A tyrosine sits on a loop of our target, a bacterial MSMEG_0570 family protein, just past a helix that carries a second tyrosine. Together with the start of the chain and a few other stretches, this pair forms the site for a 90-residue minibinder.

Here is the target: MPETHMEIRWPDQSTESCYSPSTVIGEYLQAGKDYPLAEFVERCDQALNEASERVRKKYGYACSAASDQNEHIKRQAAKQPAGQVNVLRIHS

And here is the starting binder: SIRRFETMVEYLYFLINHRYRRRDLRNFRRMMDRFEPESREERHMYDLMDRMVRKMERGRLTERDKREFQREIERFQRNNPGYEFDLYDF

The two are predicted to dock like this:
């Protein structure tokens, strides 16, 4: 399963690329859609935990990069003003 | 066992083609430490994987190294048809 990158814009208009170890993130978030900040964080948490669990089931170890990305998203969200997160692009 | 060898090769292939962290490399080394190669071919691949991990730990893994690993997996599979590597499914 190829790694996946999700380009987003935060409510403060900053942008970044979010990493996922698999395409599963596309089952939780859609390119071209906006999400309330709290909903975005919840969908990322679900997606990244599922992606990490697939890695654990196959190899015996969770995906550290997925966990780090999830923690990063939560930390960034805590610093953001109220608003929407724009999902600009999802690509593998 | 064959399955343990296959999983070890598949996991390193996953790590070199995805974002990995130092703890992932520590986990992989634990996996290697529990494995005893049972043939010259397994030993050759094991030694190659050890060299790859050393480069990864130092931040020195190159695209040439990744291609070498891919080629050696393909060669191993051609020469040992009882093995199957699932490099893309999870």
């Amino acid at each position: 399963m190829p790694e996946t990158h999700m380009e987003i814009r935060w409510p403060d208009q900053s942008t970044e690329s979010c990493y996922s170890p698999s395409t599963v993130i596309g089952e939780y978030l859609q390119a071209g859609k906006d999400y309330p900040l709290a909903e975005f964080v919840e969908r990322c948490d679900q997606a990244l935990n599922e992606a990490s669990e697939r890695v654990r089931k196959k190899y015996g170890y969770a995906c550290s990069a997925a966990s780090d990305q999830n923690e990063h998203i939560k930390r960034q969200a805590a610093k953001q003003p109220a608003g929407q997160v724009n999902v600009l692009r999802i690509h593998s | 066992s064959i399955r343990r060898f296959e999983t070890m090769v598949e996991y390193l292939y996953f790590l070199i083609n995805h974002r990995y962290r130092r703890r992932d490399l520590r986990n992989f080394r634990r996996m290697m430490d529990r494995f005893e190669p049972e043939s010259r071919e397994e030993r050759h691949m094991y030694d190659l994987m050890d060299r790859m991990v050393r480069k990864m730990e130092r931040g020195r893994l190159t695209e040439r190294d990744k291609r070498e690993f891919q080629r050696e997996i393909e060669r191993f599979q051609r020469n040992n048809p009882g093995y199957e590597f699932d490099l893309y499914d999870f």

That loop tyrosine is the target's Y61, and its companion is Y59. We compare each mutant with the working design, meaning the best one so far. All the structures and changes in binding come from computation, and none from experiment.

## Mutant 1: F90P

We begin at the tip of the binder's tail with F90P, where the phenylalanine rests against the target's M1, S22, R54 and V55. Predicted affinity increases, and this becomes the working design. Proline keeps R54 and V55 and trades the other two for the target's K58 and Y59, while the tail's backbone hydrogen bonds rearrange. Its rigid ring may help settle the tail along the target's helix.

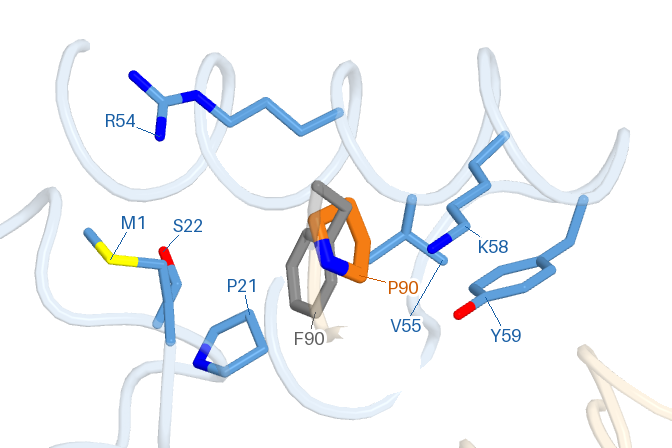
F90P, with the old side chain in gray, the new one in orange, and target residues including M1, S22, R54, V55, K58 and Y59 in blue. The close-ups each come from a single predicted structure, whose polar contacts are dashed; the discussion ignores those that don't recur across predictions.

## Mutant 2: D24L

In the binder's second helix, D24L replaces an aspartate that hydrogen-bonds to the target's S64. By the model, this mutant is far less likely to bind, so we leave it. No reliable arrangement of the complex emerges, but a plausible cause is that leucine cannot accept a hydrogen bond from serine.

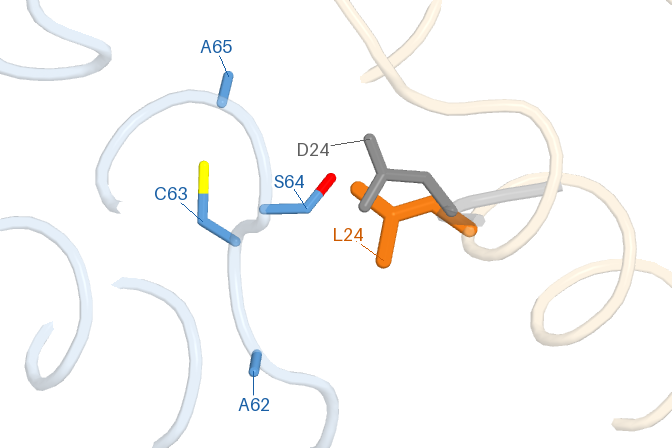
D24L beside the target's A62, C63, S64 and A65.

## Mutant 3: R23V

Next door, R23V takes out an arginine that hydrogen-bonds to the target's S64 and forms a salt bridge with its D68. The swap is predicted to be harmful, and arginine stays. Valine only grazes S64, and the binder's R21 stops packing there too. A branched, nonpolar side chain probably suits neither the helix nor this polar patch.

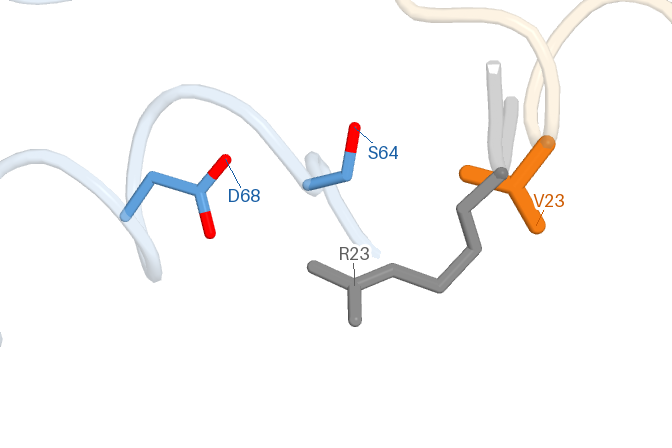
R23V with the target's S64 and D68.

## Mutant 4: F14K

Now to the first helix, where F14K replaces a ring lying against the target's V55 and Y59. Predicted affinity decreases sharply, and we keep phenylalanine. The model cannot place this binder with any certainty. Presumably a charge is costly against such a hydrophobic surface.

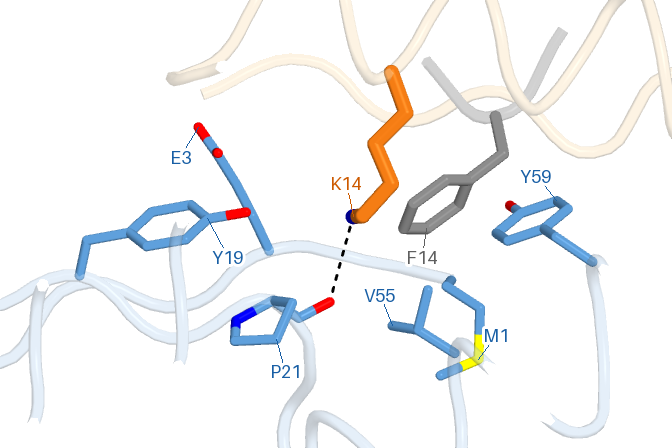
F14K among the target's M1, P21, V55 and Y59.

## Mutant 5: E10D

One turn earlier, E10D shortens a glutamate that leans on the target's Y59. The swap is predicted to be harmless, but with no gain we don't carry it forward. Aspartate still reaches Y59, suggesting that the extra length matters little. A new hydrogen bond from the binder's D89 to the backbone of the target's M1 brings no evident benefit.

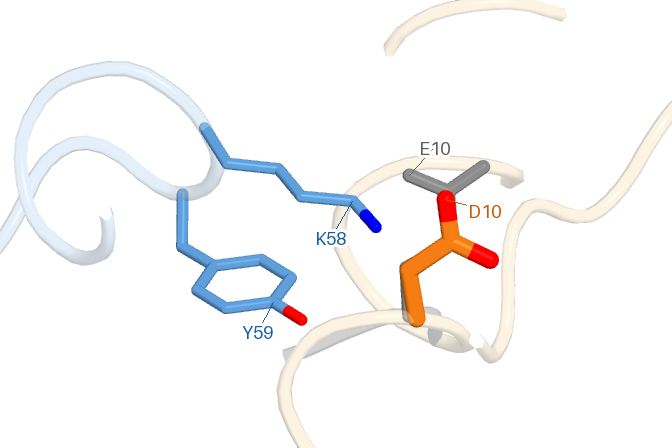
E10D near the target's K58 and Y59.

## Mutant 6: Y11M

The binder's Y11 touches both of those target tyrosines, Y59 and Y61. What happens with Y11M? The model makes binding much less likely, and we drop the swap. Methionine still touches both partners, so the contacts alone don't explain the loss. Perhaps a flexible chain is a poor substitute for a flat aromatic ring.

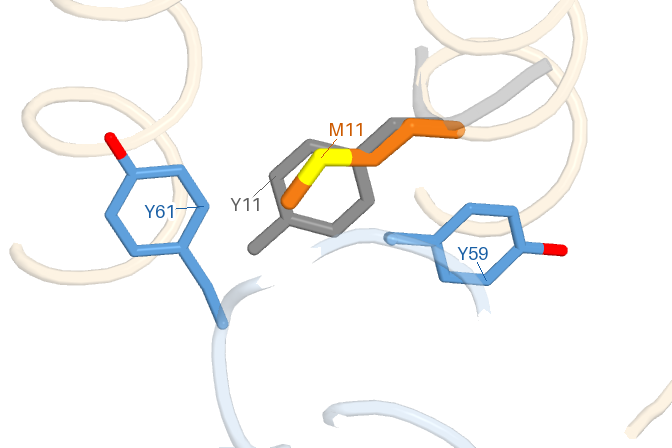
Y11M against the target's Y59 and Y61.

## Mutant 7: M31G

M31G removes a second-helix side chain that lies against the target's Y61. Predicted affinity hardly moves, and the working design stands. Glycine has almost no contact with Y61, so methionine's packing seems to contribute little.

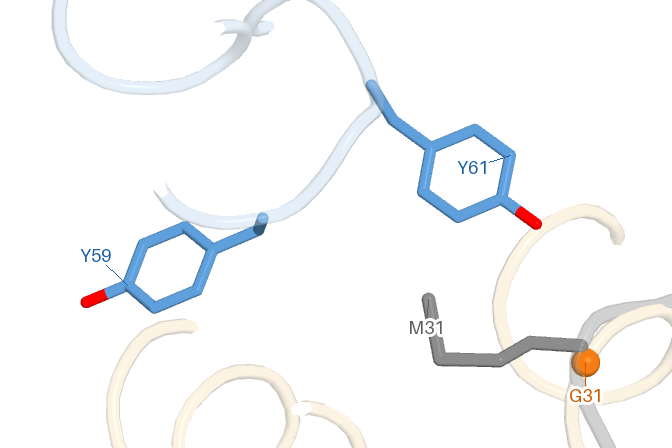
M31G with the target's Y59 and Y61.

## Mutant 8: Y11V

With Y11V we return to the binder tyrosine that meets the target's Y59 and Y61. This swap is predicted to be very harmful and is discarded. There is no dependable structure to inspect. Valine and methionine are both hydrophobic, though, so the position apparently needs something more, perhaps tyrosine's ring or its hydroxyl.

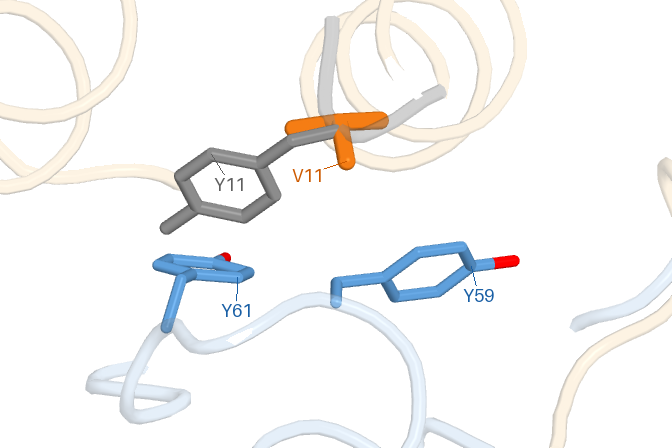
Y11V beside the target's Y59 and Y61.

## Mutant 9: R19K

R19K lies in the loop after the binder's first helix. The arginine touches the target's Y19 and A65, and its backbone hydrogen-bonds to the target's E3. By the model, binding is about as likely as before, and we stay with arginine. Lysine retains only the Y19 contact, which suggests the others are dispensable.

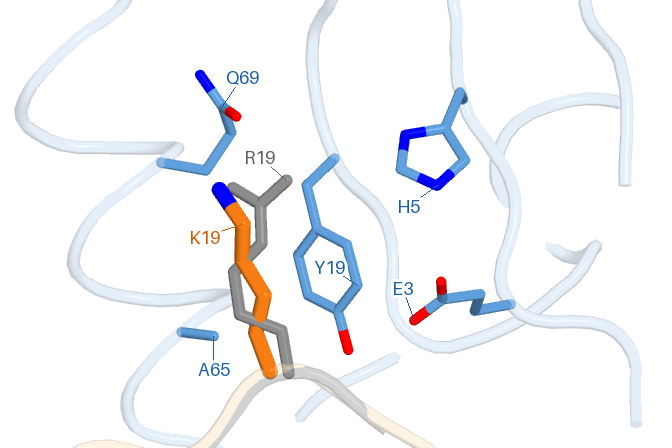
R19K near the target's E3, Y19 and A65.

## Mutant 10: D89Y

Back in the tail, D89Y replaces an aspartate that touches the target's M1. Predicted affinity decreases, so we pass on it. Tyrosine spreads over the target's M1, P21, S22, R54 and V55 and hydrogen-bonds to the backbone of its A51. But notice the neighbours: binder D86 loses its packing and backbone hydrogen bond with target K58, and binder P90 leaves target R54. The ring may win its contacts at the expense of the rest of the tail, and the lost charge may matter too.

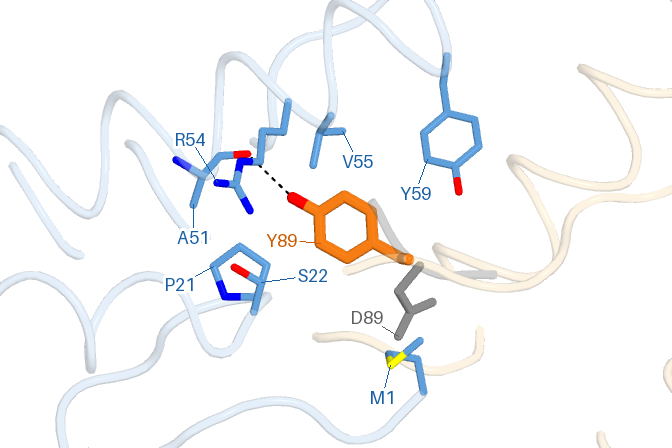
D89Y among the target's M1, P21, S22, A51, R54 and V55.

## Mutant 11: D24V

D24V revisits the aspartate that hydrogen-bonds to the target's S64. We see a large decrease in predicted affinity, and aspartate remains. Valine scarcely reaches S64, and the binder's R23 loses its own hydrogen bond to that serine. Taken with leucine, this points to a need for a polar partner here.

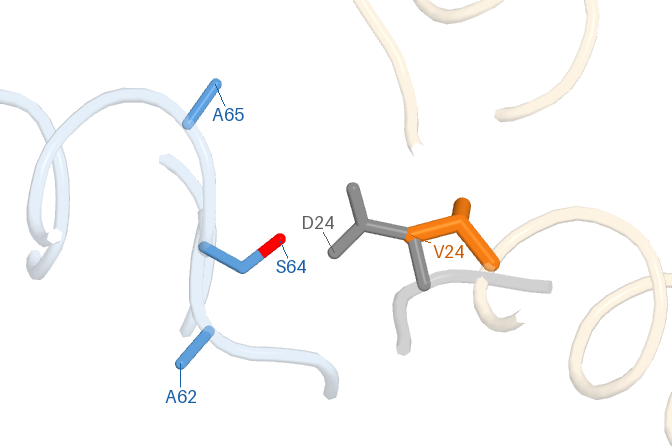
D24V with the target's A62, S64 and A65.

## Mutant 12: H18Q

H18Q changes a loop histidine resting on the target's E3 and P21. This mutant is more likely to bind, by the model, and becomes the working design. Glutamine keeps both contacts, adds packing against the target's M1, and hydrogen-bonds to the target's Y19 and the backbone of M1 and P2. Nearby, binder F14 now reaches M1, and the backbone of binder R19 bonds to target Y19. A flexible amide that both donates and accepts hydrogen bonds seems well matched to the start of the target's chain.

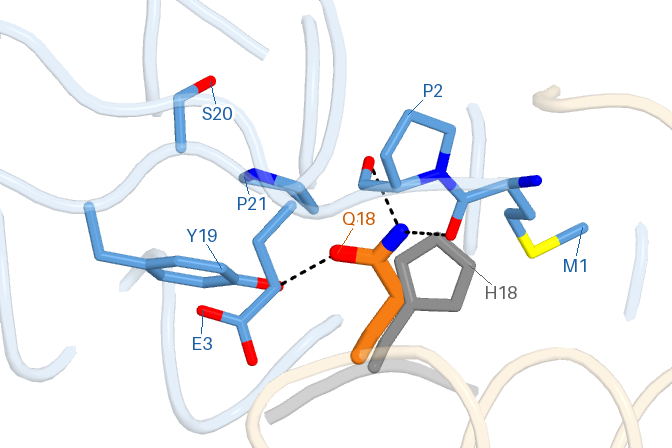
H18Q among the target's M1, P2, E3, Y19 and P21.

## Mutant 13: R30K

In the second helix, R30K alters an arginine that just brushes the target's Y61. The prediction is a harmless swap, which we don't adopt. Lysine keeps the charge and the same faint contact, so there is probably little to gain or lose.

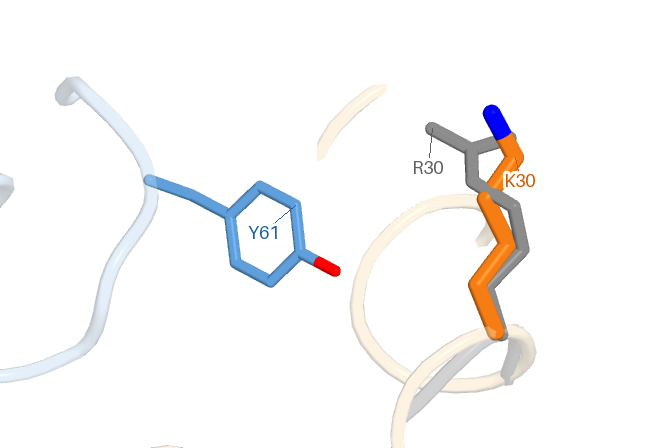
R30K near the target's Y61.

## Mutant 14: D89E

D89E adds one carbon to the tail aspartate that touches the target's M1. It is predicted to be helpful, and it joins the working design. Glutamate leaves M1 for the target's S22 and T23, hydrogen-bonding to both the side chain and the backbone of T23. The extra reach likely makes those bonds possible, and unlike tyrosine it costs the rest of the tail no contacts.

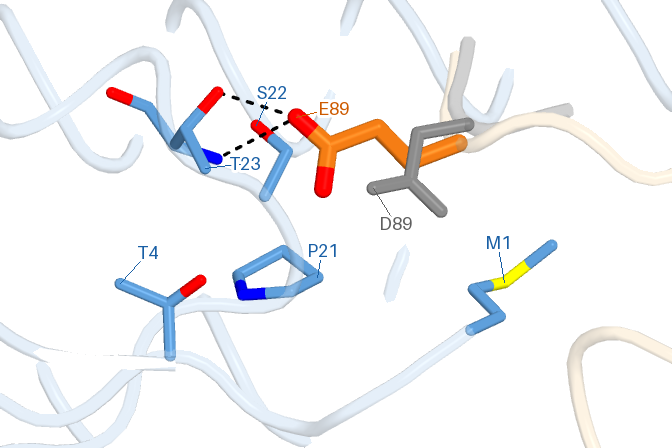
D89E with the target's M1, S22 and T23.

## Mutant 15: R21T

R21T replaces a loop arginine that lies against the target's S64 and forms a salt bridge with its D68. Binding becomes far less likely, by the model, so we keep arginine. Threonine touches the target's S64 and A65, but the salt bridge is gone, and the binder's first helix loses some packing against target M1 and Y59. The charge pair may help position the binder as a whole.

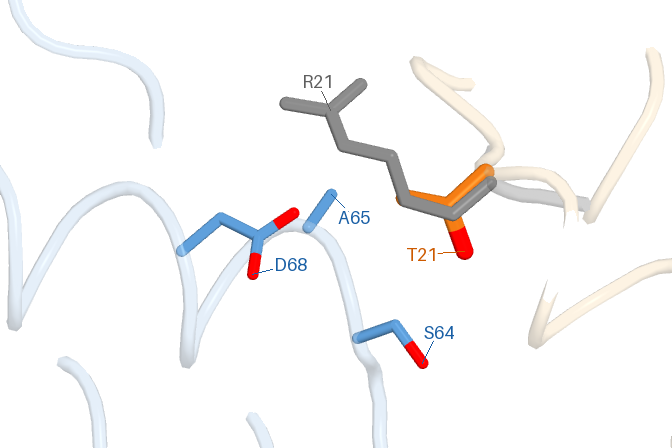
R21T beside the target's S64, A65 and D68.

## Mutant 16: E10T

E10T takes both length and charge from the glutamate against the target's Y59. Predicted affinity is essentially unchanged, and the swap is left out. Threonine makes only glancing contact with Y59, and the binder's R34 loses a hydrogen bond to the target's Y61. Neither interaction appears to count for much.

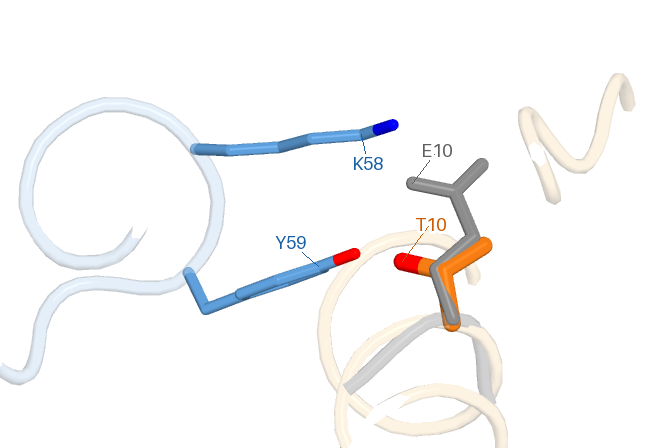
E10T near the target's K58 and Y59.

## Mutant 17: R30K

R30K comes up again, now with E89 in the binder's tail and the arginine still skimming the target's Y61. The model finds binding about equally likely, and arginine stays. Lysine skims Y61 as well, as we might expect at the edge of an interface.

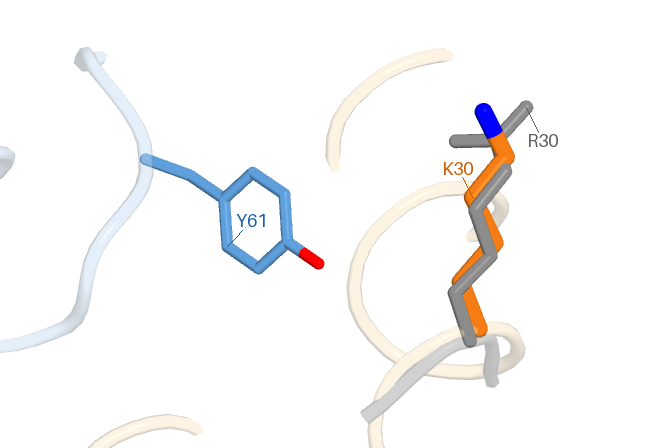
R30K with the target's Y61.

## Mutant 18: Y88S

Y88S removes the ring from a tail residue whose backbone hydrogen-bonds to the target's K58. This is predicted to be harmless, and the working design stays as it is. Serine makes the same bond, presumably because a backbone contact asks little of the side chain.

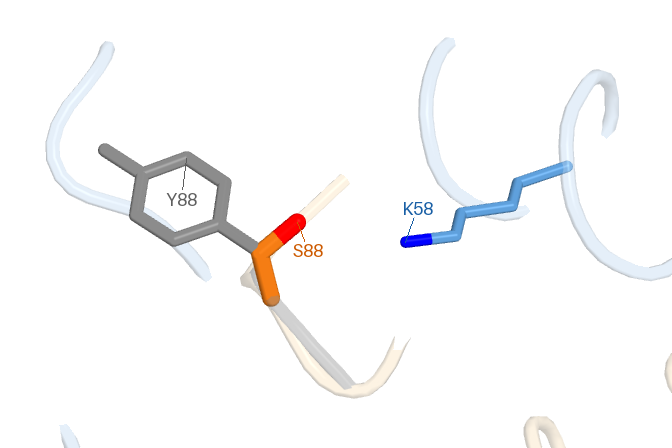
Y88S beside the target's K58.

## Mutant 19: R23Q

R23Q replaces an arginine that, in the present working design, hydrogen-bonds to the target's S64 but no longer pairs with its D68. Predicted affinity holds about level, and we don't take up the swap. Glutamine hardly meets S64, while binder D24 gains packing there and binder R34 loses its bond to target Y61. So the arginine's hydrogen bond looks expendable. Glutamine may do better than valine because it is polar and comfortable in a helix, although valine was tried when there was still a salt bridge to lose.

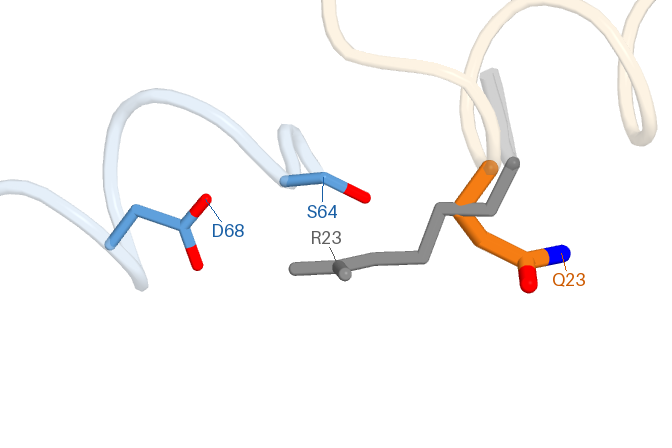
R23Q with the target's S64 and D68.

## What this target wants

The best design carries F90P, H18Q and D89E. By the model, it is far more likely to bind than the starting binder, and its interface is predicted with confidence.

Here is its sequence: SIRRFETMVEYLYFLINQRYRRRDLRNFRRMMDRFEPESREERHMYDLMDRMVRKMERGRLTERDKREFQREIERFQRNNPGYEFDLYEP

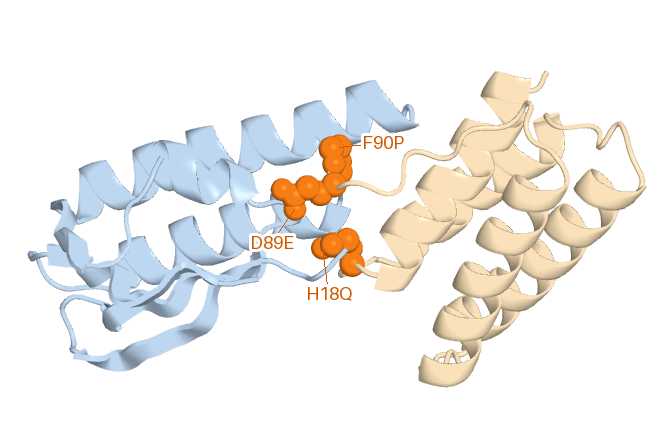
The whole final complex, with the target in pale blue, the binder in pale orange, and the side chains changed by F90P, H18Q and D89E as orange spheres.

So what do we take away? The predictions favor aromatic rings at binder positions 11 and 14, tyrosine and phenylalanine, against the target's V55, Y59 and Y61. On the polar side, they favor aspartate at 24 for the target's S64 and arginine at 21 for its D68. They also favor glutamine at 18 to hydrogen-bond with the start of the target's chain, glutamate at 89 to reach its T23, and proline at 90 against its R54, V55 and K58.

Binder positions 10, 19, 30, 31 and 88 tolerate the swaps we have seen, and 23 accepts glutamine, though valine is predicted to hurt. The predictions argue against nonpolar side chains at 24, a positive charge at 14, and losing the tyrosine at 11 or the salt bridge at 21. They also argue against a bulky ring at 89, where added contacts come with losses elsewhere in the tail.